# Substitutions in a nanobody against bleomycin resistance protein

A proline set in a helix marked the site studied on the target, the bleomycin resistance protein from Pseudomonadota. Alanines and leucines lay around it, with polar and charged residues nearby. The binder was a nanobody of 118 residues. Every structure and binding outcome described here was computed, and none was measured.

Target sequence: MEFNALYPEFLVRDLAQSLRFYSDTLGFKVEYVRPEEQFAFLSLQGAQLMLLQDNANTHSKTGDLDYPRGRGVNFSIRVPLLAPIEAALAGMGHPLRIPVRESWHRDGNRFHGEKQLWVMDPDGYLLRFVQSLGISGV

Starting binder: EVQLVESGGRLVRTGGSLRLSCAASGSTSGLRFMGWFRQAPGKEREVVALILVRSGATWHADFVKGRFTISRDNAKNTVYLQMNSLKPEDTAVYYCAAYDKITEIKYWGQGTQVTVSS

Here is the predicted structure of the unmutated complex.
Amino acid sequence: MEFNALYPEFLVRDLAQSLRFYSDTLGFKVEYVRPEEQFAFLSLQGAQLMLLQDNANTHSKTGDLDYPRGRGVNFSIRVPLLAPIEAALAGMGHPLRIPVRESWHRDGNRFHGEKQLWVMDPDGYLLRFVQSLGISGV
Amino acid sequence: EVQLVESGGRLVRTGGSLRLSCAASGSTSGLRFMGWFRQAPGKEREVVALILVRSGATWHADFVKGRFTISRDNAKNTVYLQMNSLKPEDTAVYYCAAYDKITEIKYWGQGTQVTVSS
Repeated sequence: MEFNALYPEFLVRDLAQSLRFYSDTLGFKVEYVRPEEQFAFLSLQGAQLMLLQDNANTHSKTGDLDYPRGRGVNFSIRVPLLAPIEAALAGMGHPLRIPVRESWHRDGNRFHGEKQLWVMDPDGYLLRFVQSLGISGV
Repeated sequence: EVQLVESGGRLVRTGGSLRLSCAASGSTSGLRFMGWFRQAPGKEREVVALILVRSGATWHADFVKGRFTISRDNAKNTVYLQMNSLKPEDTAVYYCAAYDKITEIKYWGQGTQVTVSS
């Protein structure tokens, strides 16, 4: 496996719960686990992230981790289709942060279209799944 | 390995109804989703409706909400698409699809033609 130049680590309260959410619900691949460290390495569509269950001795904590965790950052992940993720979240009753919305952004003389699905994981980390709708121009 | 066979596509008039069927056979126990896609001439294949195999939860594209309904007969490993209030814009080849993983469609049927005349 080749590591990306950037692969964030999410400190989570319950690794088993997070793995059910990321793998079973969202479809992330579990690349490997280190059960003795309560650690998992995940991937989806070339994006990579780590889950680490924290405790009192976790050195990578930068302060108190009150819900929602990850305040001030969010993570956009491009996917070919939102529909399977939408269906999986609805099937387990997991709410979206906001309704799926279409938007168009100027890129020079053209507009780039996309749909986004915003969802918070069990610890409050905000994920933004992005489906491209192509380009519209004059 | 899973095989998907669609049936039920035909010519119908605008405002008419049609039910498509997709029979799944083979090693179906690992499937997570089944669903319907369509491809109109000169257009890309697009998702129409999905159903989660375990929970039975459904998803429908906005352009078919209120008109199309996906359902599944677990005993027969068969997925249906009930299509009501058909429009000429619904003319397409309809494909059954199945996933064993969320992000990649692993199995496709050969398609069934639906033609809606004005």

Residues are numbered sequentially along each chain, not by an antibody scheme. In the starting model, binder F33, L50, Y99 and I102 surrounded that proline, target P84. Binder W59 lay along the same helix and hydrogen-bonded to target E86, while binder R32 reached the backbone of target D24. Each step was made on the working design, the best sequence up to that point, and compared with it.

## Step 1: F33R/W59F/I102V

In this binder, F33R/W59F/I102V was predicted to reduce binding sharply. The variant could not be placed reliably, so its contacts were unknown. F33R put a charge where a ring had met target P84, and W59F removed the indole NH available to target E86. Either could have contributed, and the starting design was retained.

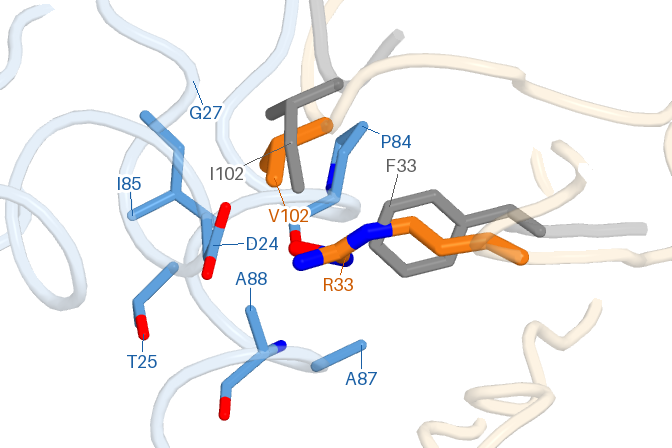
Binder I102V and F33R are shown with target D24, G27 and P84, with old side chains in gray, new ones in orange and target residues in blue. In every panel, a dashed line is a polar contact in that particular model; only those that persist from model to model count as bonds in the text.

## Step 2: L50S/A57Q

With L50S/A57Q, binding was expected to fall far below that of the working design. Binder L50 in CDR2 had rested against target A83 and P84, whereas binder A57 only grazed target G91. No dependable pose emerged, but a small, polar serine may have been a poor partner for that nonpolar surface. The pair was dropped.

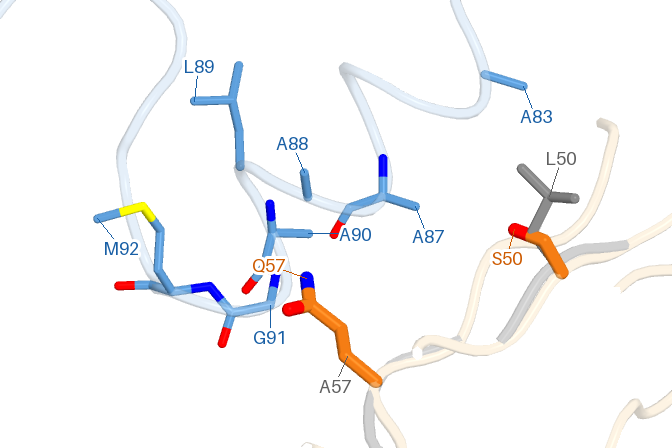
Binder L50S and A57Q are overlaid on the earlier pose near target A83, A87 and G91.

## Step 3: R32G/L52I/I102L

When R32G/L52I/I102L was introduced, predicted binding declined. The variant's placement was uncertain. Glycine could not supply the side-chain hydrogen bond that binder R32 had made to target D24, and it may also have loosened CDR1. Its effect could not be separated from those of the conservative substitutions, and none was kept.

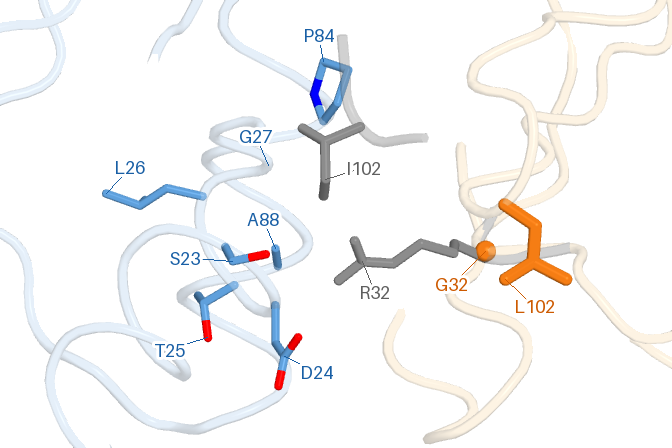
Binder I102L and R32G are overlaid on the earlier pose near target D24, L26, G27 and P84.

## Step 4: G30N/R32W/L52I

The G30N/R32W/L52I variant was modelled as binding much more tightly than the working design, and it took that role. Where binder R32 had engaged target D24, W32 lay against target L26, G27, P84 and I85. Binder I52 extended its predecessor's contact with target A87 to P84 and A88. Binder position 30 made no consistent contact before or after.

The pose also shifted. Binder R54 formed a salt bridge with target D24, and binder Y99 and K101 hydrogen-bonded to target Q45 and the S23 backbone, respectively. Y99 left target P84, and binder I102 left target L26 and G27. The broad indole plausibly covered this nonpolar patch better than CDR3 had, although no substitution was tested alone.

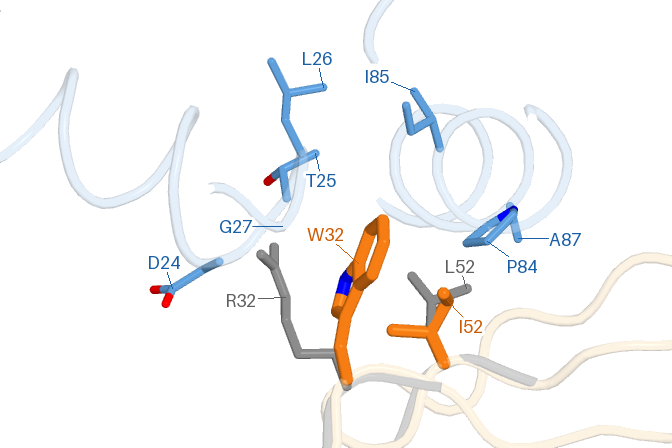
Binder R32W and L52I are shown with target L26, G27, P84, I85 and A87, with the old binder overlaid on the new pose.

## Step 5: F33G/A57P

After F33G/A57P, the binder showed a large loss in computed affinity. Binder G33 lost the ring's contact with target P84, while binder P57 settled against target G91. The pose moved, and binder W32 slipped from target L26, P84 and I85 toward D24. Removing the neighbouring ring or constraining CDR2 with proline may have displaced it. Both substitutions were discarded.

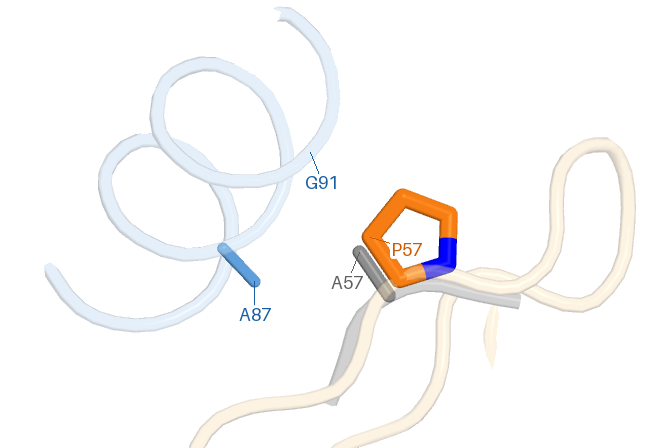
Binder A57P is shown beside target A87 and G91.

## Step 6: I52R/Y99T/I102D

Set against the working design, I52R/Y99T/I102D was a much weaker predicted binder and was not kept. Binder R52 exchanged the contacts with target P84, A87 and A88 for a hydrogen bond to the D24 backbone. Binder T99 lost target Q45, while binder D102 bonded to target Q45 and G27 instead of K29. Binder W32 also lost target I85. The new polar contacts apparently did not compensate for the lost ones.

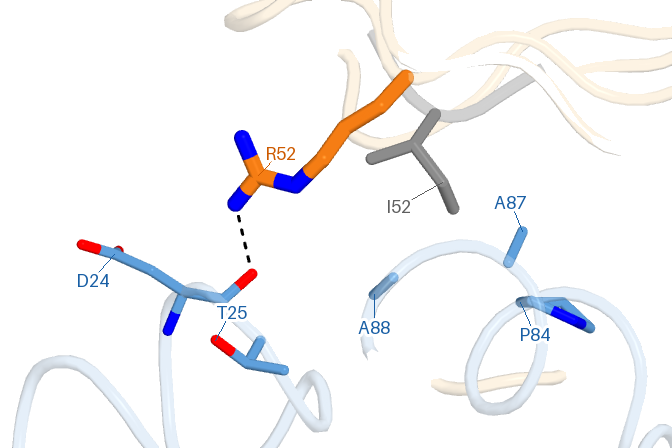
Binder I52R is shown with target D24, P84, A87 and A88.

## Step 7: W32R/I52L

The double reversion W32R/I52L was predicted to reduce binding greatly. Binder R32 returned to the backbone of target D24, and binder L52 kept target A87 and A88 but lost P84. The pose shifted, and the polar contacts gained by binder R54, Y99 and K101 disappeared. Because N30 remained, this implicated the W32/I52 pair in the earlier gain, and the pair stayed.

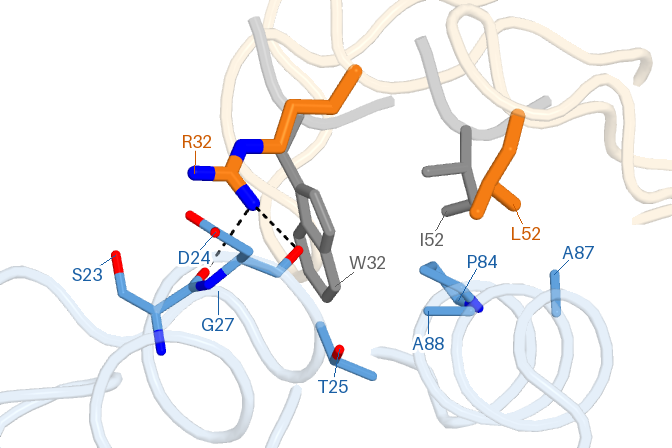
Binder W32R and I52L are shown with target D24, G27, P84 and A87.

## Step 8: F33V/T58R

With F33V/T58R, binding was expected to decrease. Binder V33 still met target P84, and binder R58, like the threonine, only brushed target A87, so the local contacts explained little. Farther away, binder Y99 and E104 lost their hydrogen bonds to target Q45, suggesting an indirect effect on CDR3. The working design was unchanged.

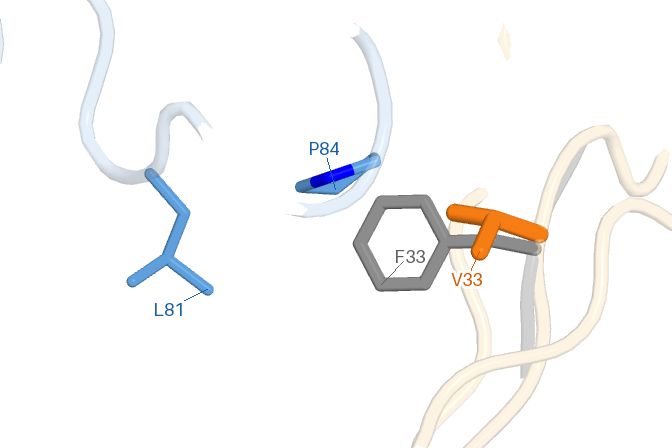
Binder F33V is shown beside target L81 and P84.

## Step 9: L50Y/R54N

When L50Y/R54N was introduced, modelled binding declined steeply, and no reliable pose was obtained. Tyrosine may have been too bulky against target A83 and P84, and neutral asparagine could not preserve the salt bridge to target D24. Neither was carried forward.

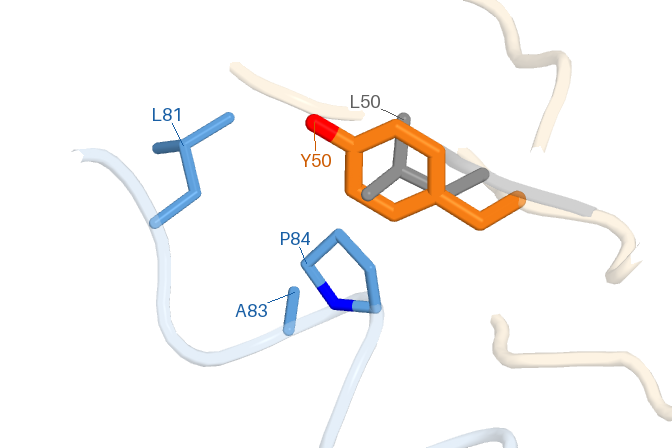
Binder L50Y is shown with target L81, A83 and P84.

## Step 10: F33Y/I102V

The F33Y/I102V variant was predicted to bind more tightly and became the working design. Binder Y33 kept an aromatic ring on target P84. Binder V102 kept the hydrogen bond to target K29, which used the binder's backbone rather than its side chain. Binder R54 gained packing against target D24, but the contacts otherwise offered little explanation.

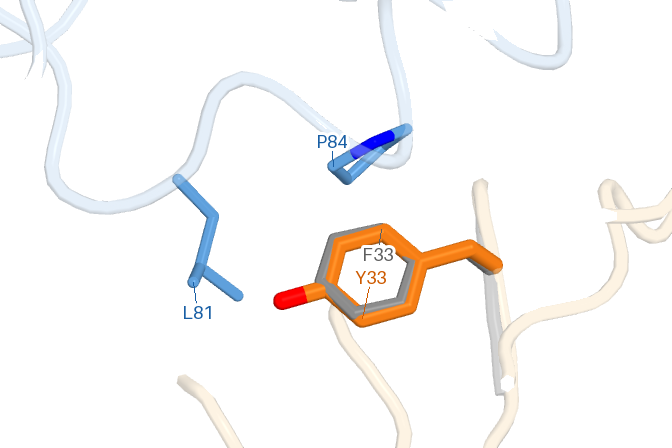
Binder F33Y is shown beside target L81 and P84.

## Step 11: W32I/V102D

After W32I/V102D, computed affinity fell far below that of the working design, which was retained. Binder I32 only skimmed target S23 and G27, giving up the tryptophan's hold on L26, P84 and I85. Binder D102 preserved the backbone bond to target K29. Hydrophobicity alone therefore seemed insufficient at position 32, although the added charge at 102 may also have mattered.

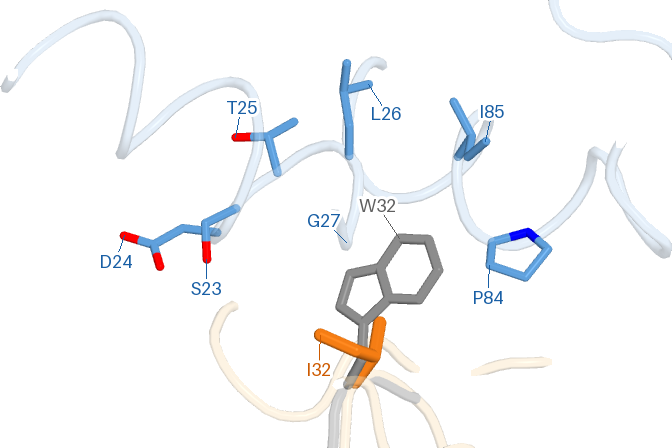
Binder W32I is shown with target S23, L26, G27, P84 and I85.

## Step 12: K101H/V102W

Set against the working design, K101H/V102W was a roughly equivalent binder in the prediction and was not adopted. Binder H101 kept the bond to the backbone of target S23 and lay against G27, but lost the lysine's other bond to S23 and its salt bridge to D24. Binder W102 made only marginal contact with target K29. These positions appeared tolerant, unless opposing effects cancelled.

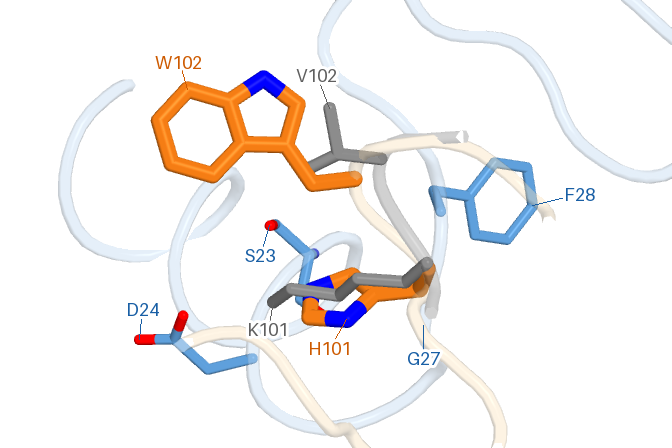
Binder K101H and V102W are shown with target S23, D24, G27 and F28.

## Step 13: W32N/K101T

In this binder, W32N/K101T was predicted to weaken binding severely. Binder N32 retained only glancing contact with target G27 and P84, and binder T101 lost the bonds to target S23 and D24. Both shorter side chains probably failed to span the gap to the target. The variant was rejected.

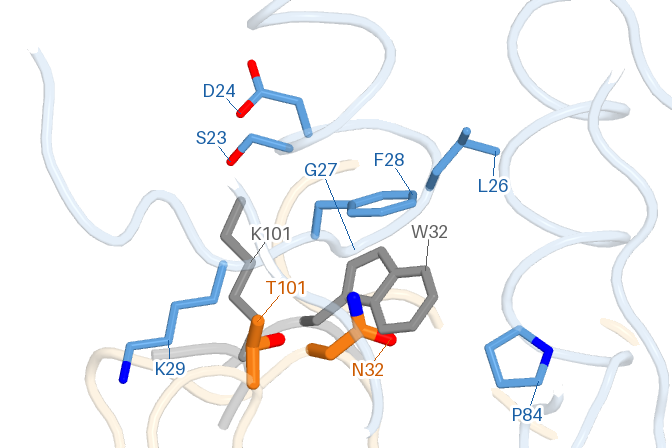
Binder W32N and K101T are shown with target S23, D24, G27 and P84.

## Step 14: L50V/K106L

With L50V/K106L, binding was expected to increase, and the variant became the working design. Binder V50 stayed on target P84 but released A83, while binder L106 lost the lysine's faint contact with target L81. Binder E104 came close to the like-charged target E31. These contacts did not explain the gain, though the compact valine may have fitted the helix more easily.

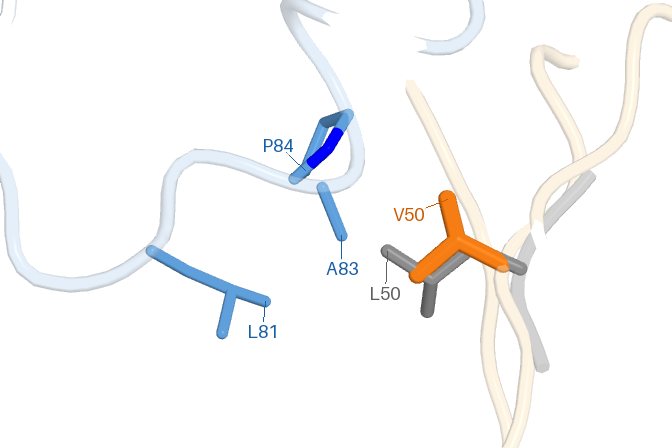
Binder L50V is shown with target L81, A83 and P84.

## Step 15: Y33R/T58R/E104D

When Y33R/T58R/E104D was introduced, predicted binding dropped sharply, leaving no trustworthy pose. As in step 1, arginine replaced a ring facing target P84. The shorter binder D104 may also have fallen short of target K29 and Q45, which the glutamate had contacted. Binder T58 had been peripheral. The cause remained unresolved, and the variant was set aside.

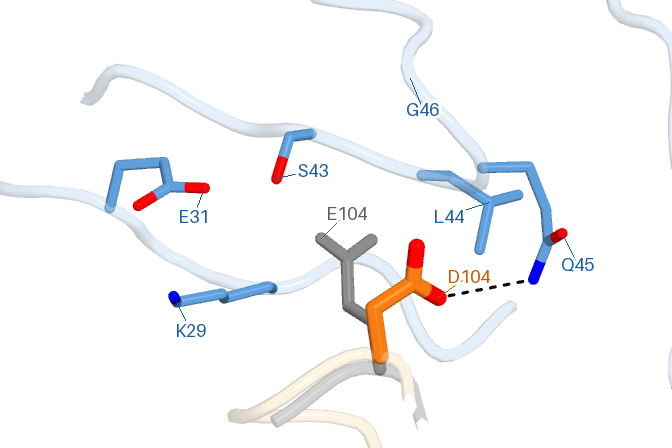
Binder E104D is shown with target K29, E31 and Q45.

## The final design and what the target favors

The best design came from step 14 and carried G30N/R32W/F33Y/L50V/L52I/I102V/K106L. It was predicted to bind far better than the start, with a confidently modelled interface.

Final binder: EVQLVESGGRLVRTGGSLRLSCAASGSTSNLWYMGWFRQAPGKEREVVAVIIVRSGATWHADFVKGRFTISRDNAKNTVYLQMNSLKPEDTAVYYCAAYDKVTEILYWGQGTQVTVSS

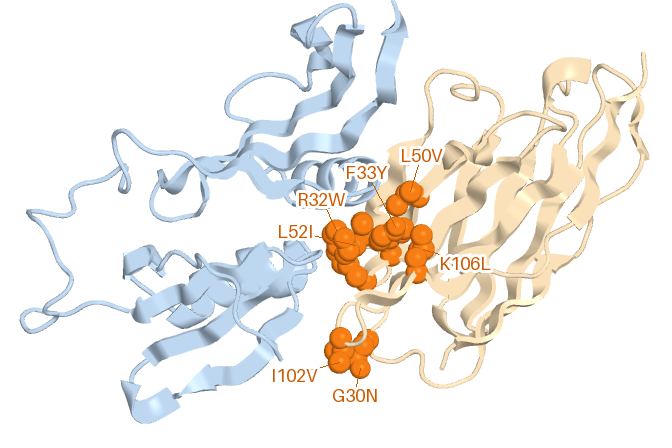
The final complex is shown with the target in pale blue, the binder in pale orange and the side chains that differ from the start as orange spheres.

The predictions favored nonpolar coverage of target P84 and its surroundings. On the binder, this meant tryptophan at 32 spanning target T25 to G27, P84 and I85, an aromatic ring at 33, and compact aliphatic side chains at 50 and 52. Binder W59 lay along target A83, E86 and A87, and framework F37 and V47 covered target L81.

Polar contacts lined the edge: binder R54 and K101 met target D24, binder Y99 and E104 bonded to target Q45, and the binder backbone at 102 bonded to target K29. Positions 101 and 102 appeared to allow some variety.

The predictions disfavored variants that replaced binder W32, removed the ring at 33, put serine or tyrosine at 50, or placed arginine at 52 or aspartate at 102. Because substitutions were always made in groups, each of these preferences remained an inference.